# Reading a nanobody interface with a DUF3768 protein

The most distinctive residue at this site is the tyrosine that ends the target chain, offering an aromatic ring right beside the terminal backbone. The target is a DUF3768 domain-containing protein from Alphaproteobacteria, and the binder is a nanobody. All structures and binding effects here are computed, so treat them as plausible estimates rather than measurements.

Target: MTNDTAQRTEATRRLNEQARSNPGIACRANITIGFQSLSDADRIGALSQIIAFTDFTGENDPHGEQDFGAVYRLASGEWTQQRPQDDKQISETVFWKIDYYDNALEFGSDAPWDASKTTRVMTIMLASEY

Starting nanobody: QLQLQESGPGLVKPSETLSLTCTVSGGSVNSDYYAWSWIRQPPGKGLEWIGHIIVDELTKYNPSLENRVTISVDTSKNQFSLKLSSVTAADTAVYYCARSHLKRLDRGYFDYRGQGTLVTVSS

Folding the sequences together gives this model.
Amino acid sequence: MTNDTAQRTEATRRLNEQARSNPGIACRANITIGFQSLSDADRIGALSQIIAFTDFTGENDPHGEQDFGAVYRLASGEWTQQRPQDDKQISETVFWKIDYYDNALEFGSDAPWDASKTTRVMTIMLASEY
Amino acid sequence: QLQLQESGPGLVKPSETLSLTCTVSGGSVNSDYYAWSWIRQPPGKGLEWIGHIIVDELTKYNPSLENRVTISVDTSKNQFSLKLSSVTAADTAVYYCARSHLKRLDRGYFDYRGQGTLVTVSS
């Protein structure tokens, strides 16, 4: 029981890693209006950090699914997944999340660890749109 | 281990402002991955969501209360607060502060909740 749960969680994590690393290929991408309003440089910078995202901790990812994260634009205009200690340096915050749907996209998936029964949708949005 | 503790007056007069503070220990209120929420339970009724605050002091409030509600954060004290103005007897309830991971917020799921504090509105 506990071992099966841990195996399912790890399988879910691996599928999420594939989806996040390959947006539009390993998941359906959902880009919000606010994120689309950013400049080309900002969208590319944020997406690059999302695709390469590894900043998971027990505190920010307590269930181990690696299905949510934040990336930041610094005052310099550079994007990072590393939250600066000084909040004043952050000029924009973008969230990414992966949601698990059945293949009909009507309800949540009963089996997020099973790629054959699950369609992943990755949403990229401004924190202000949350 | 994260802990949340409500504090504030247990008795508030009608038309005045209810003011509560939630002190967070074992974690930081300044977290990008969590929402900090106020909920309440009137006597004999179910839980009612009041509102939450997330990163960059972004707030959302229950539409039925939004004209009277302010939620704020004080990172220097590791606290977040509720102010509910113009209270009536209908605002008598047990008030809870709570935390949710942003991925699970819309399900009403809270991973930590305070013990609750009774606030009575009485003339």

Numbering runs sequentially along each chain, without an antibody scheme. Residues belong to the binder unless marked as the target's. Each step modifies the template, meaning the best design so far.

## 1. L58T and R107E

The predicted effect is neutral, so the template stays. In CDR2, the smaller threonine keeps leucine's contact with target S128 but loses target A127. Position 107 in CDR3 has no steady partner with either charge.

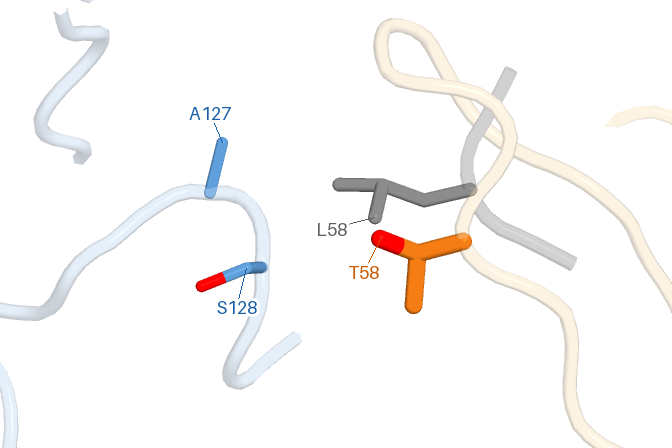
L58T beside target A127 and S128, with the old side chain gray, the new one orange and target residues blue. Only one of the repeated predictions is pictured each time, with dashes for its possible hydrogen bonds; a bond that most other predictions lack is treated as absent in the text.

## 2. L102W and R104N

This pair has a strongly negative predicted effect. In the template's CDR3, L102 nestles against target F68, F95 and Y130, while R104 hydrogen-bonds to target H63. The variant cannot be placed reliably. Tryptophan may overfill that aromatic patch, although losing arginine could also matter.

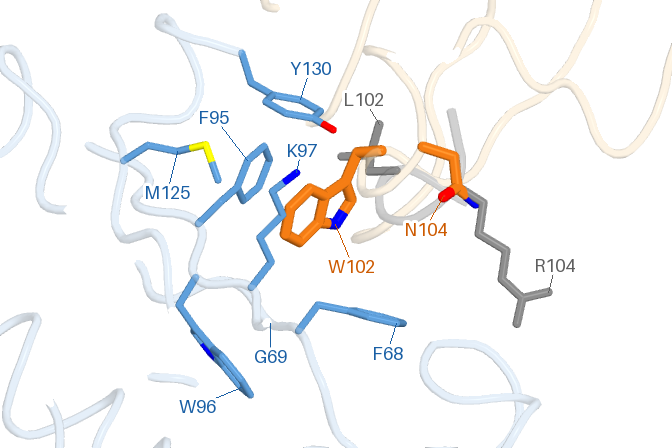
L102W and R104N, with target F68, F95 and Y130.

## 3. Y33V and K103Y

Again the predicted effect is strongly negative, with no dependable binding geometry. Y33 in CDR1 normally lies against target N60, F68 and G69 and hydrogen-bonds to the backbone of target A70. K103 in CDR3 forms salt bridges with target D67 and D99. Losing either the ring or the charge could be responsible.

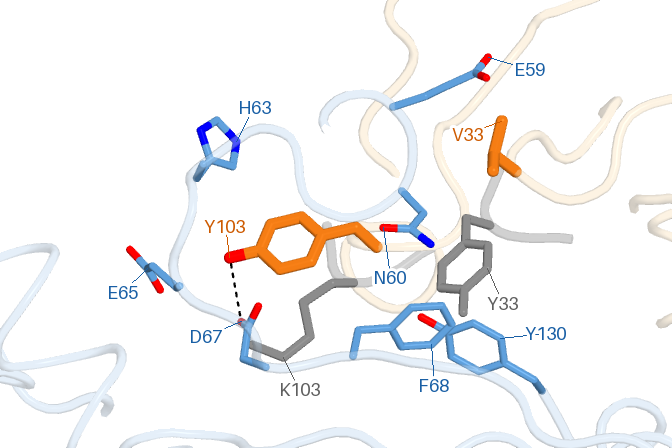
Y33V and K103Y near target N60, D67 and F68.

## 4. L58T, K103S and Y109D

The predicted effect is positive, and all three replacements enter the template. Serine gives up lysine's salt bridges but still touches target F68. T58 rests on target S128, position 109 has no steady contact before or after, and I54 shifts from target Y130 to target F95.

These contacts don't explain the gain, but they suggest that lysine's salt bridges are dispensable.

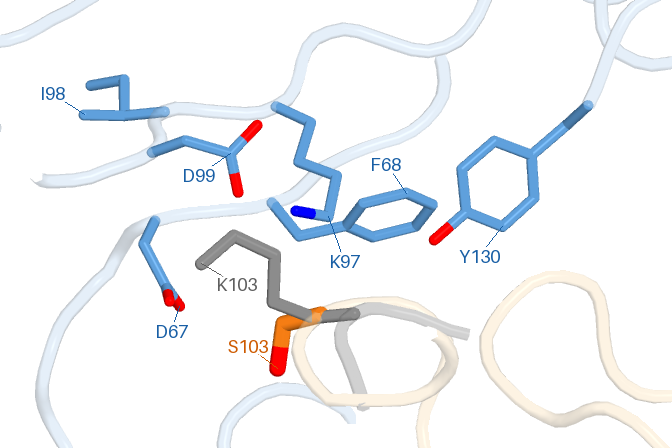
K103S among target D67, F68, K97 and D99.

## 5. D32R and I54L

Here the predicted effect is negative. D32 in CDR1 hydrogen-bonds to target Y72 and pairs with target R83, whereas arginine brings two positive charges together. L54 in CDR2 loses target F95, and the binder shifts, taking Y33 off target F68 and G69. Repulsion is a plausible contributor.

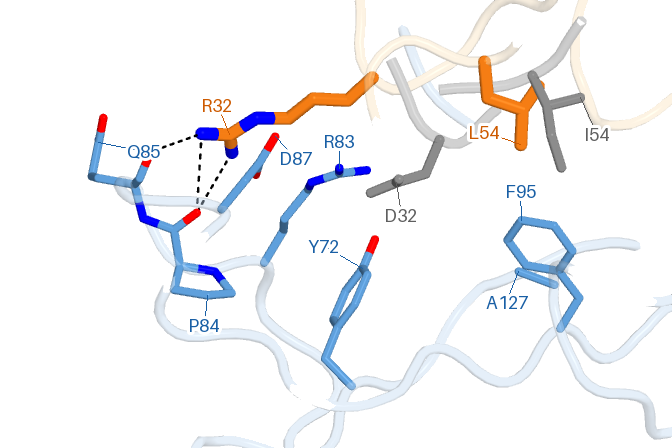
D32R and I54L, with target Y72, R83 and F95.

## 6. N30D, D32G and L102V

A large negative effect is predicted, and the binder's placement becomes uncertain. Aspartate puts an acid where N30 hydrogen-bonds to the acidic target D87. Glycine removes the salt bridge to target R83, and valine has less reach toward the aromatic patch. Any of these could hurt.

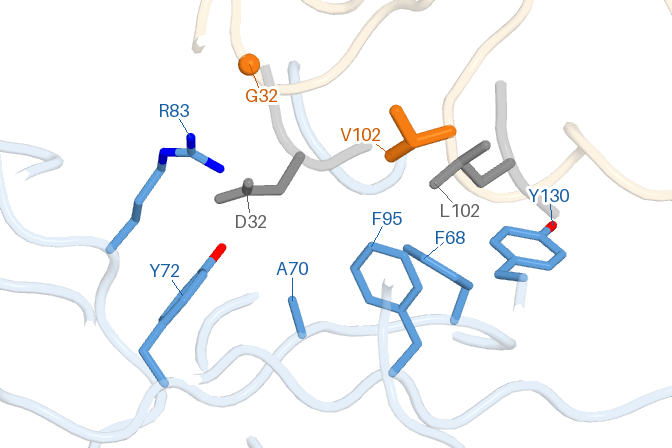
L102V and D32G, with target F68, Y72, R83 and F95.

## 7. Y33F, I54F and R104L

The predicted effect is sharply negative, leaving no trustworthy complex to inspect. F33 lacks tyrosine's hydrogen-bonding hydroxyl, F54 adds bulk where isoleucine meets target F95, and L104 cannot keep arginine's salt bridge to target E65. Their individual costs remain unresolved.

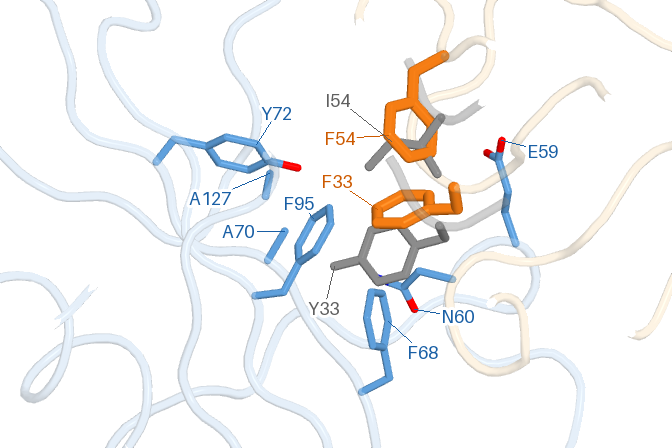
Y33F and I54F near target N60, F68, A70 and F95.

## 8. S31N and D56V

Together these have a positive predicted effect and join the template. N31 in CDR1 hydrogen-bonds to target E59, where serine has no steady partner. V56 in CDR2 loses aspartate's hydrogen bond to the backbone of target S128 but stays against target A127. The added polar contact or the more hydrophobic neighbor for alanine may help.

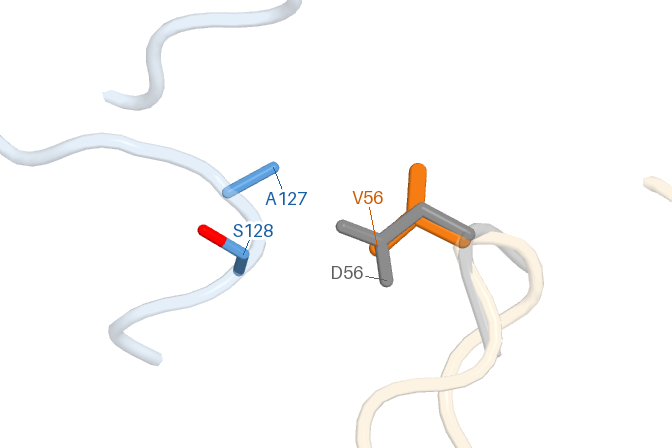
D56V beside target A127 and S128.

## 9. N30R, T58S and S103K

The predicted effect is negligible, and none is kept. R30 turns a hydrogen bond with target D87 into a salt bridge, but also approaches the positive target R83. S58, like threonine, only grazes the target's tail. K103 restores the salt bridges to target D67 and D99, so extra ion pairs need not improve a design.

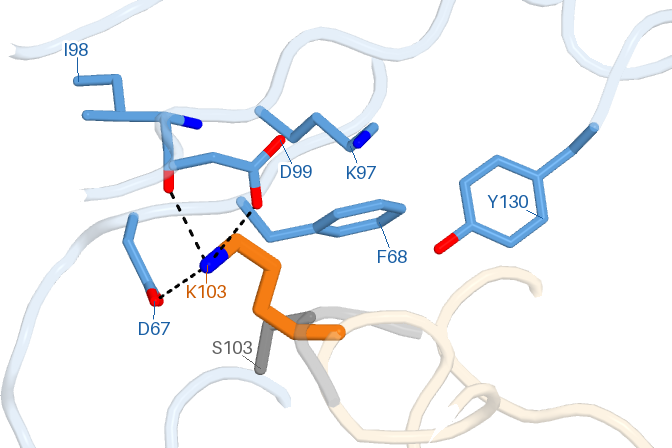
S103K facing target D67, K97 and D99.

## 10. T58F, S103K and R104G

This combination is also neutral in its predicted effect, leaving the template unchanged. F58 settles against target A127 and S128, and K103 again reaches its acidic partners. Glycine, however, gives up arginine's contacts with target H63 and E65. Gains and losses may cancel.

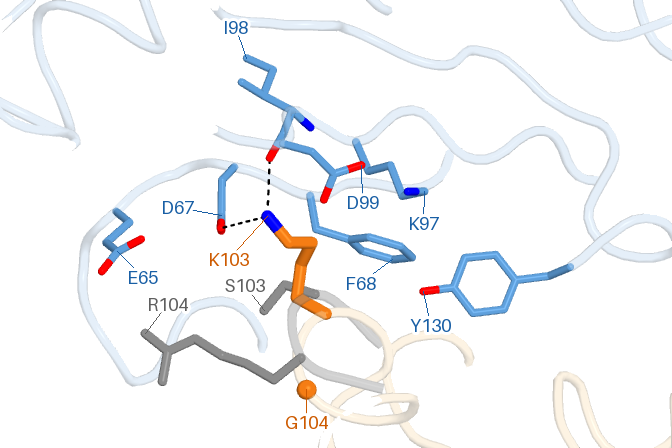
S103K and R104G, with target E65, D67 and D99.

## 11. T58F, L105V and R107E

A positive effect is predicted, making this the new template. F58 turns a glancing contact into packing against target A127 and S128. V105 in CDR3 keeps leucine's contact with target Y130, and position 107 remains unengaged. R104 trades its hydrogen bond to target H63 for a salt bridge to target D67.

Because T58F also appears in step 10, the accompanying replacements seem to matter.

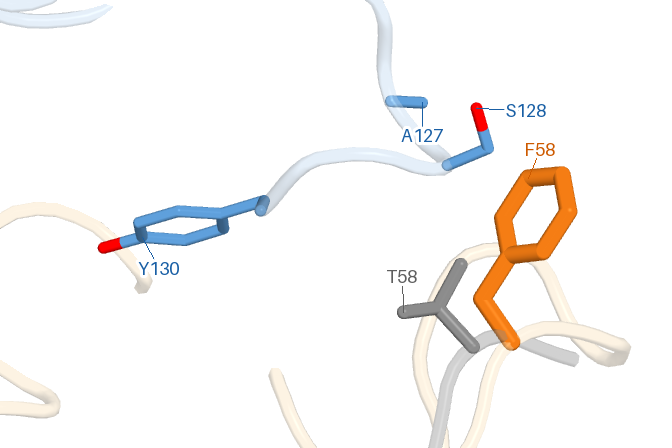
T58F alongside target A127, S128 and Y130.

## 12. F58Q and H101N

The predicted effect is strongly negative. H101 in CDR3 hydrogen-bonds to the backbone of target N60 and leans on target P62 and F68, while the smaller asparagine only brushes that loop. Q58 gains a hydrogen bond to the backbone of target S128 but leaves target A127. Lost ring packing at either position may explain the drop.

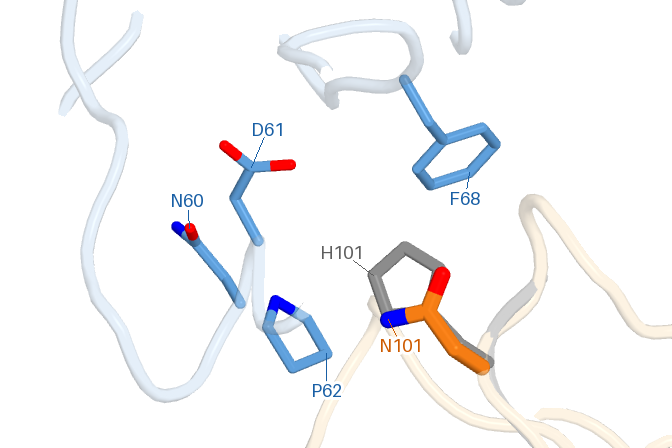
H101N near target N60, P62 and F68.

## 13. D32E and Y33L

These replacements give a large negative predicted effect and no reliable docking arrangement. Glutamate keeps the charge, but its extra length may misalign it with target Y72 and R83. Leucine lacks the hydroxyl that tyrosine can offer the backbone of target A70.

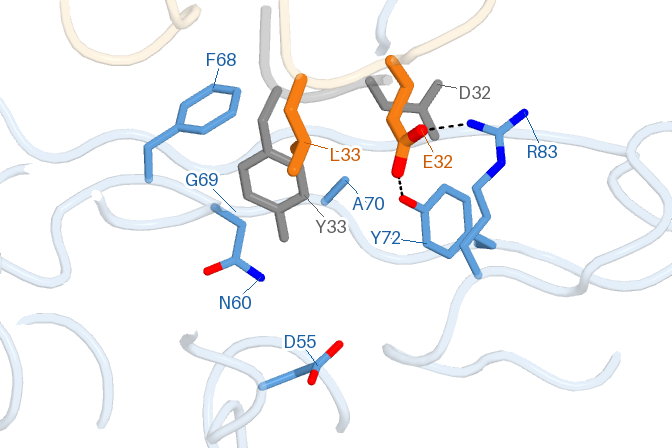
D32E and Y33L, with target F68, A70, Y72 and R83.

## 14. Y33L, F58Y and R104K

Once more, the predicted effect is heavily negative. L33 retains target N60 and F68 but loses target G69 and A70, including the hydrogen bond. Y58 packs much like phenylalanine, and K104 keeps target H63 and E65 while losing target D67. Y33L is the leading suspect, though it is never tested alone.

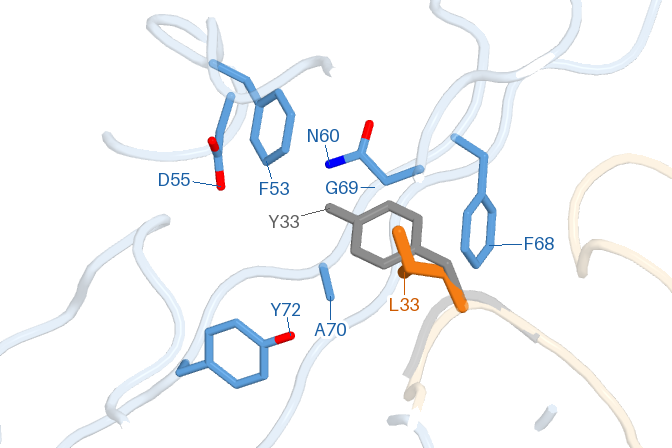
Y33L against target N60, F68, G69 and A70.

## 15. H101W and S103W

The two tryptophans have a strongly negative predicted effect. W101 keeps histidine's contacts and adds target H63. W103 hydrogen-bonds to target D67 and presses on target F68, K97 and D99, a region serine only skims. Meanwhile, I54 and V105 lose target Y130, and R104 loses target D67. Perhaps the bulk disturbs more useful contacts nearby.

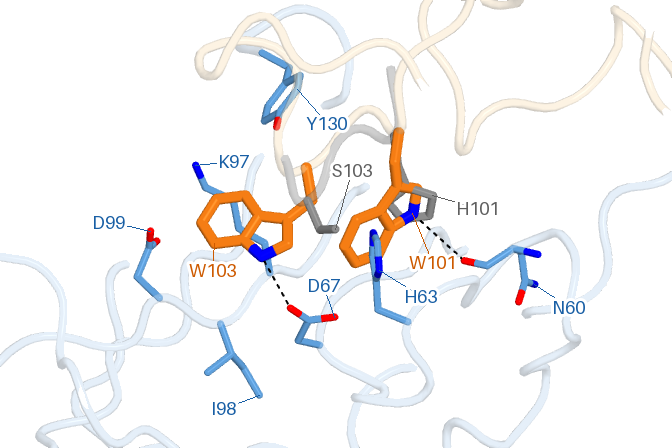
H101W and S103W among target N60, H63, D67 and K97.

## 16. E57G and F58T

The predicted effect is positive, and both enter the template. G57 in CDR2 lightly touches the target's tail, where glutamate has no steady contact. T58 gives up phenylalanine's packing to lie against target Y130 and hydrogen-bond to its backbone, including a backbone-to-backbone link. V56 gains target F95 and A127, while K60 loses its bond to target Y130.

Earlier designs with T58 lack this arrangement, so glycine's flexibility may let the loop settle differently.

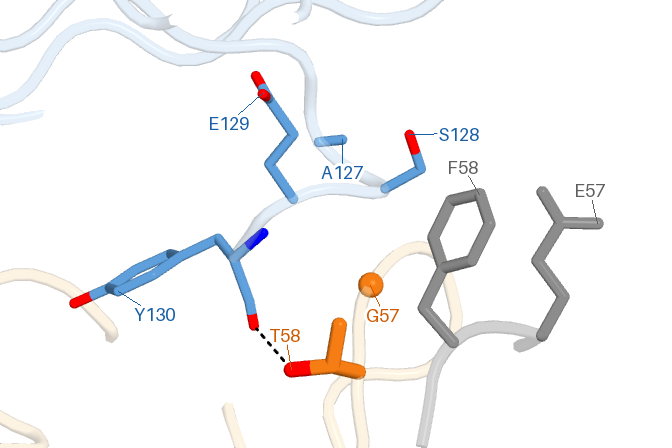
E57G and F58T along target A127, S128, E129 and Y130.

## 17. V56W and S103R

The predicted effect is strongly negative, so the template stands. W56 keeps valine's partners and hydrogen-bonds to the backbone of target A127. Unlike serine, R103 forms salt bridges with target D67 and D99, but sits close to the positive target K97. I54 loses target Y130, T58 loses a hydrogen bond to it, and Y33 no longer packs against target A70. Crowding may outweigh the additions.

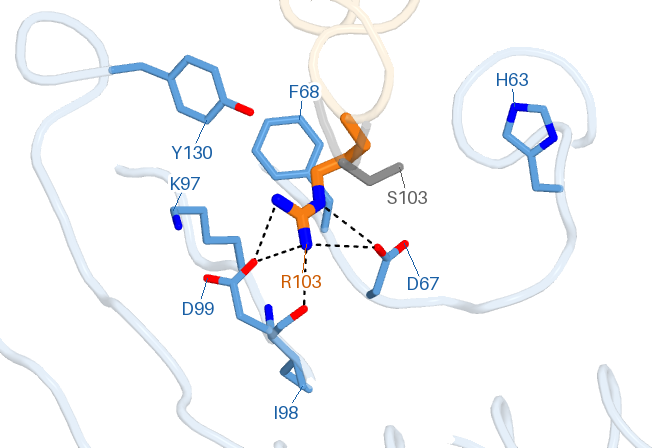
S103R near target D67, F68, K97 and D99.

## What this target wants

The best design comes from step 16, with a confidently modelled interface and a large positive predicted effect relative to the start. It carries S31N, D56V, E57G, L58T, K103S, L105V, R107E and Y109D.

Final nanobody: QLQLQESGPGLVKPSETLSLTCTVSGGSVNNDYYAWSWIRQPPGKGLEWIGHIIVVGTTKYNPSLENRVTISVDTSKNQFSLKLSSVTAADTAVYYCARSHLSRVDEGDFDYRGQGTLVTVSS

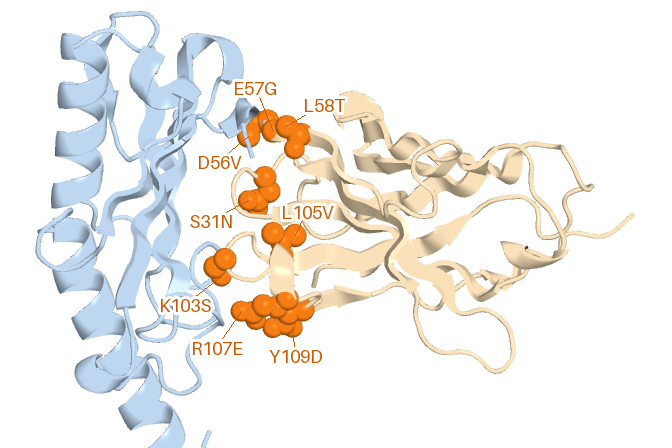
The final complex, with the target pale blue, the binder pale orange and side chains that differ from the start as orange spheres.

Every step combines replacements, so preferences at single positions are inferences. In CDR1, the predictions favor a short acid at 32 for target Y72 and R83, and tyrosine at 33 for target F68 through A70. In CDR3, they favor histidine at 101 against target N60 and P62, and leucine at 102 in the aromatic patch of target F68, F95 and Y130. Serine suffices at 103, while arginine at 104 suits target H63 and E65.

In CDR2, the favored combination is a compact hydrophobic residue at 56, glycine at 57 and threonine at 58, lying along the target's tail. The predictions argue against a positive charge at 32, replacing Y33, or resizing H101 and L102. They also discourage tryptophan at 56 or 101–103, even where it adds contacts.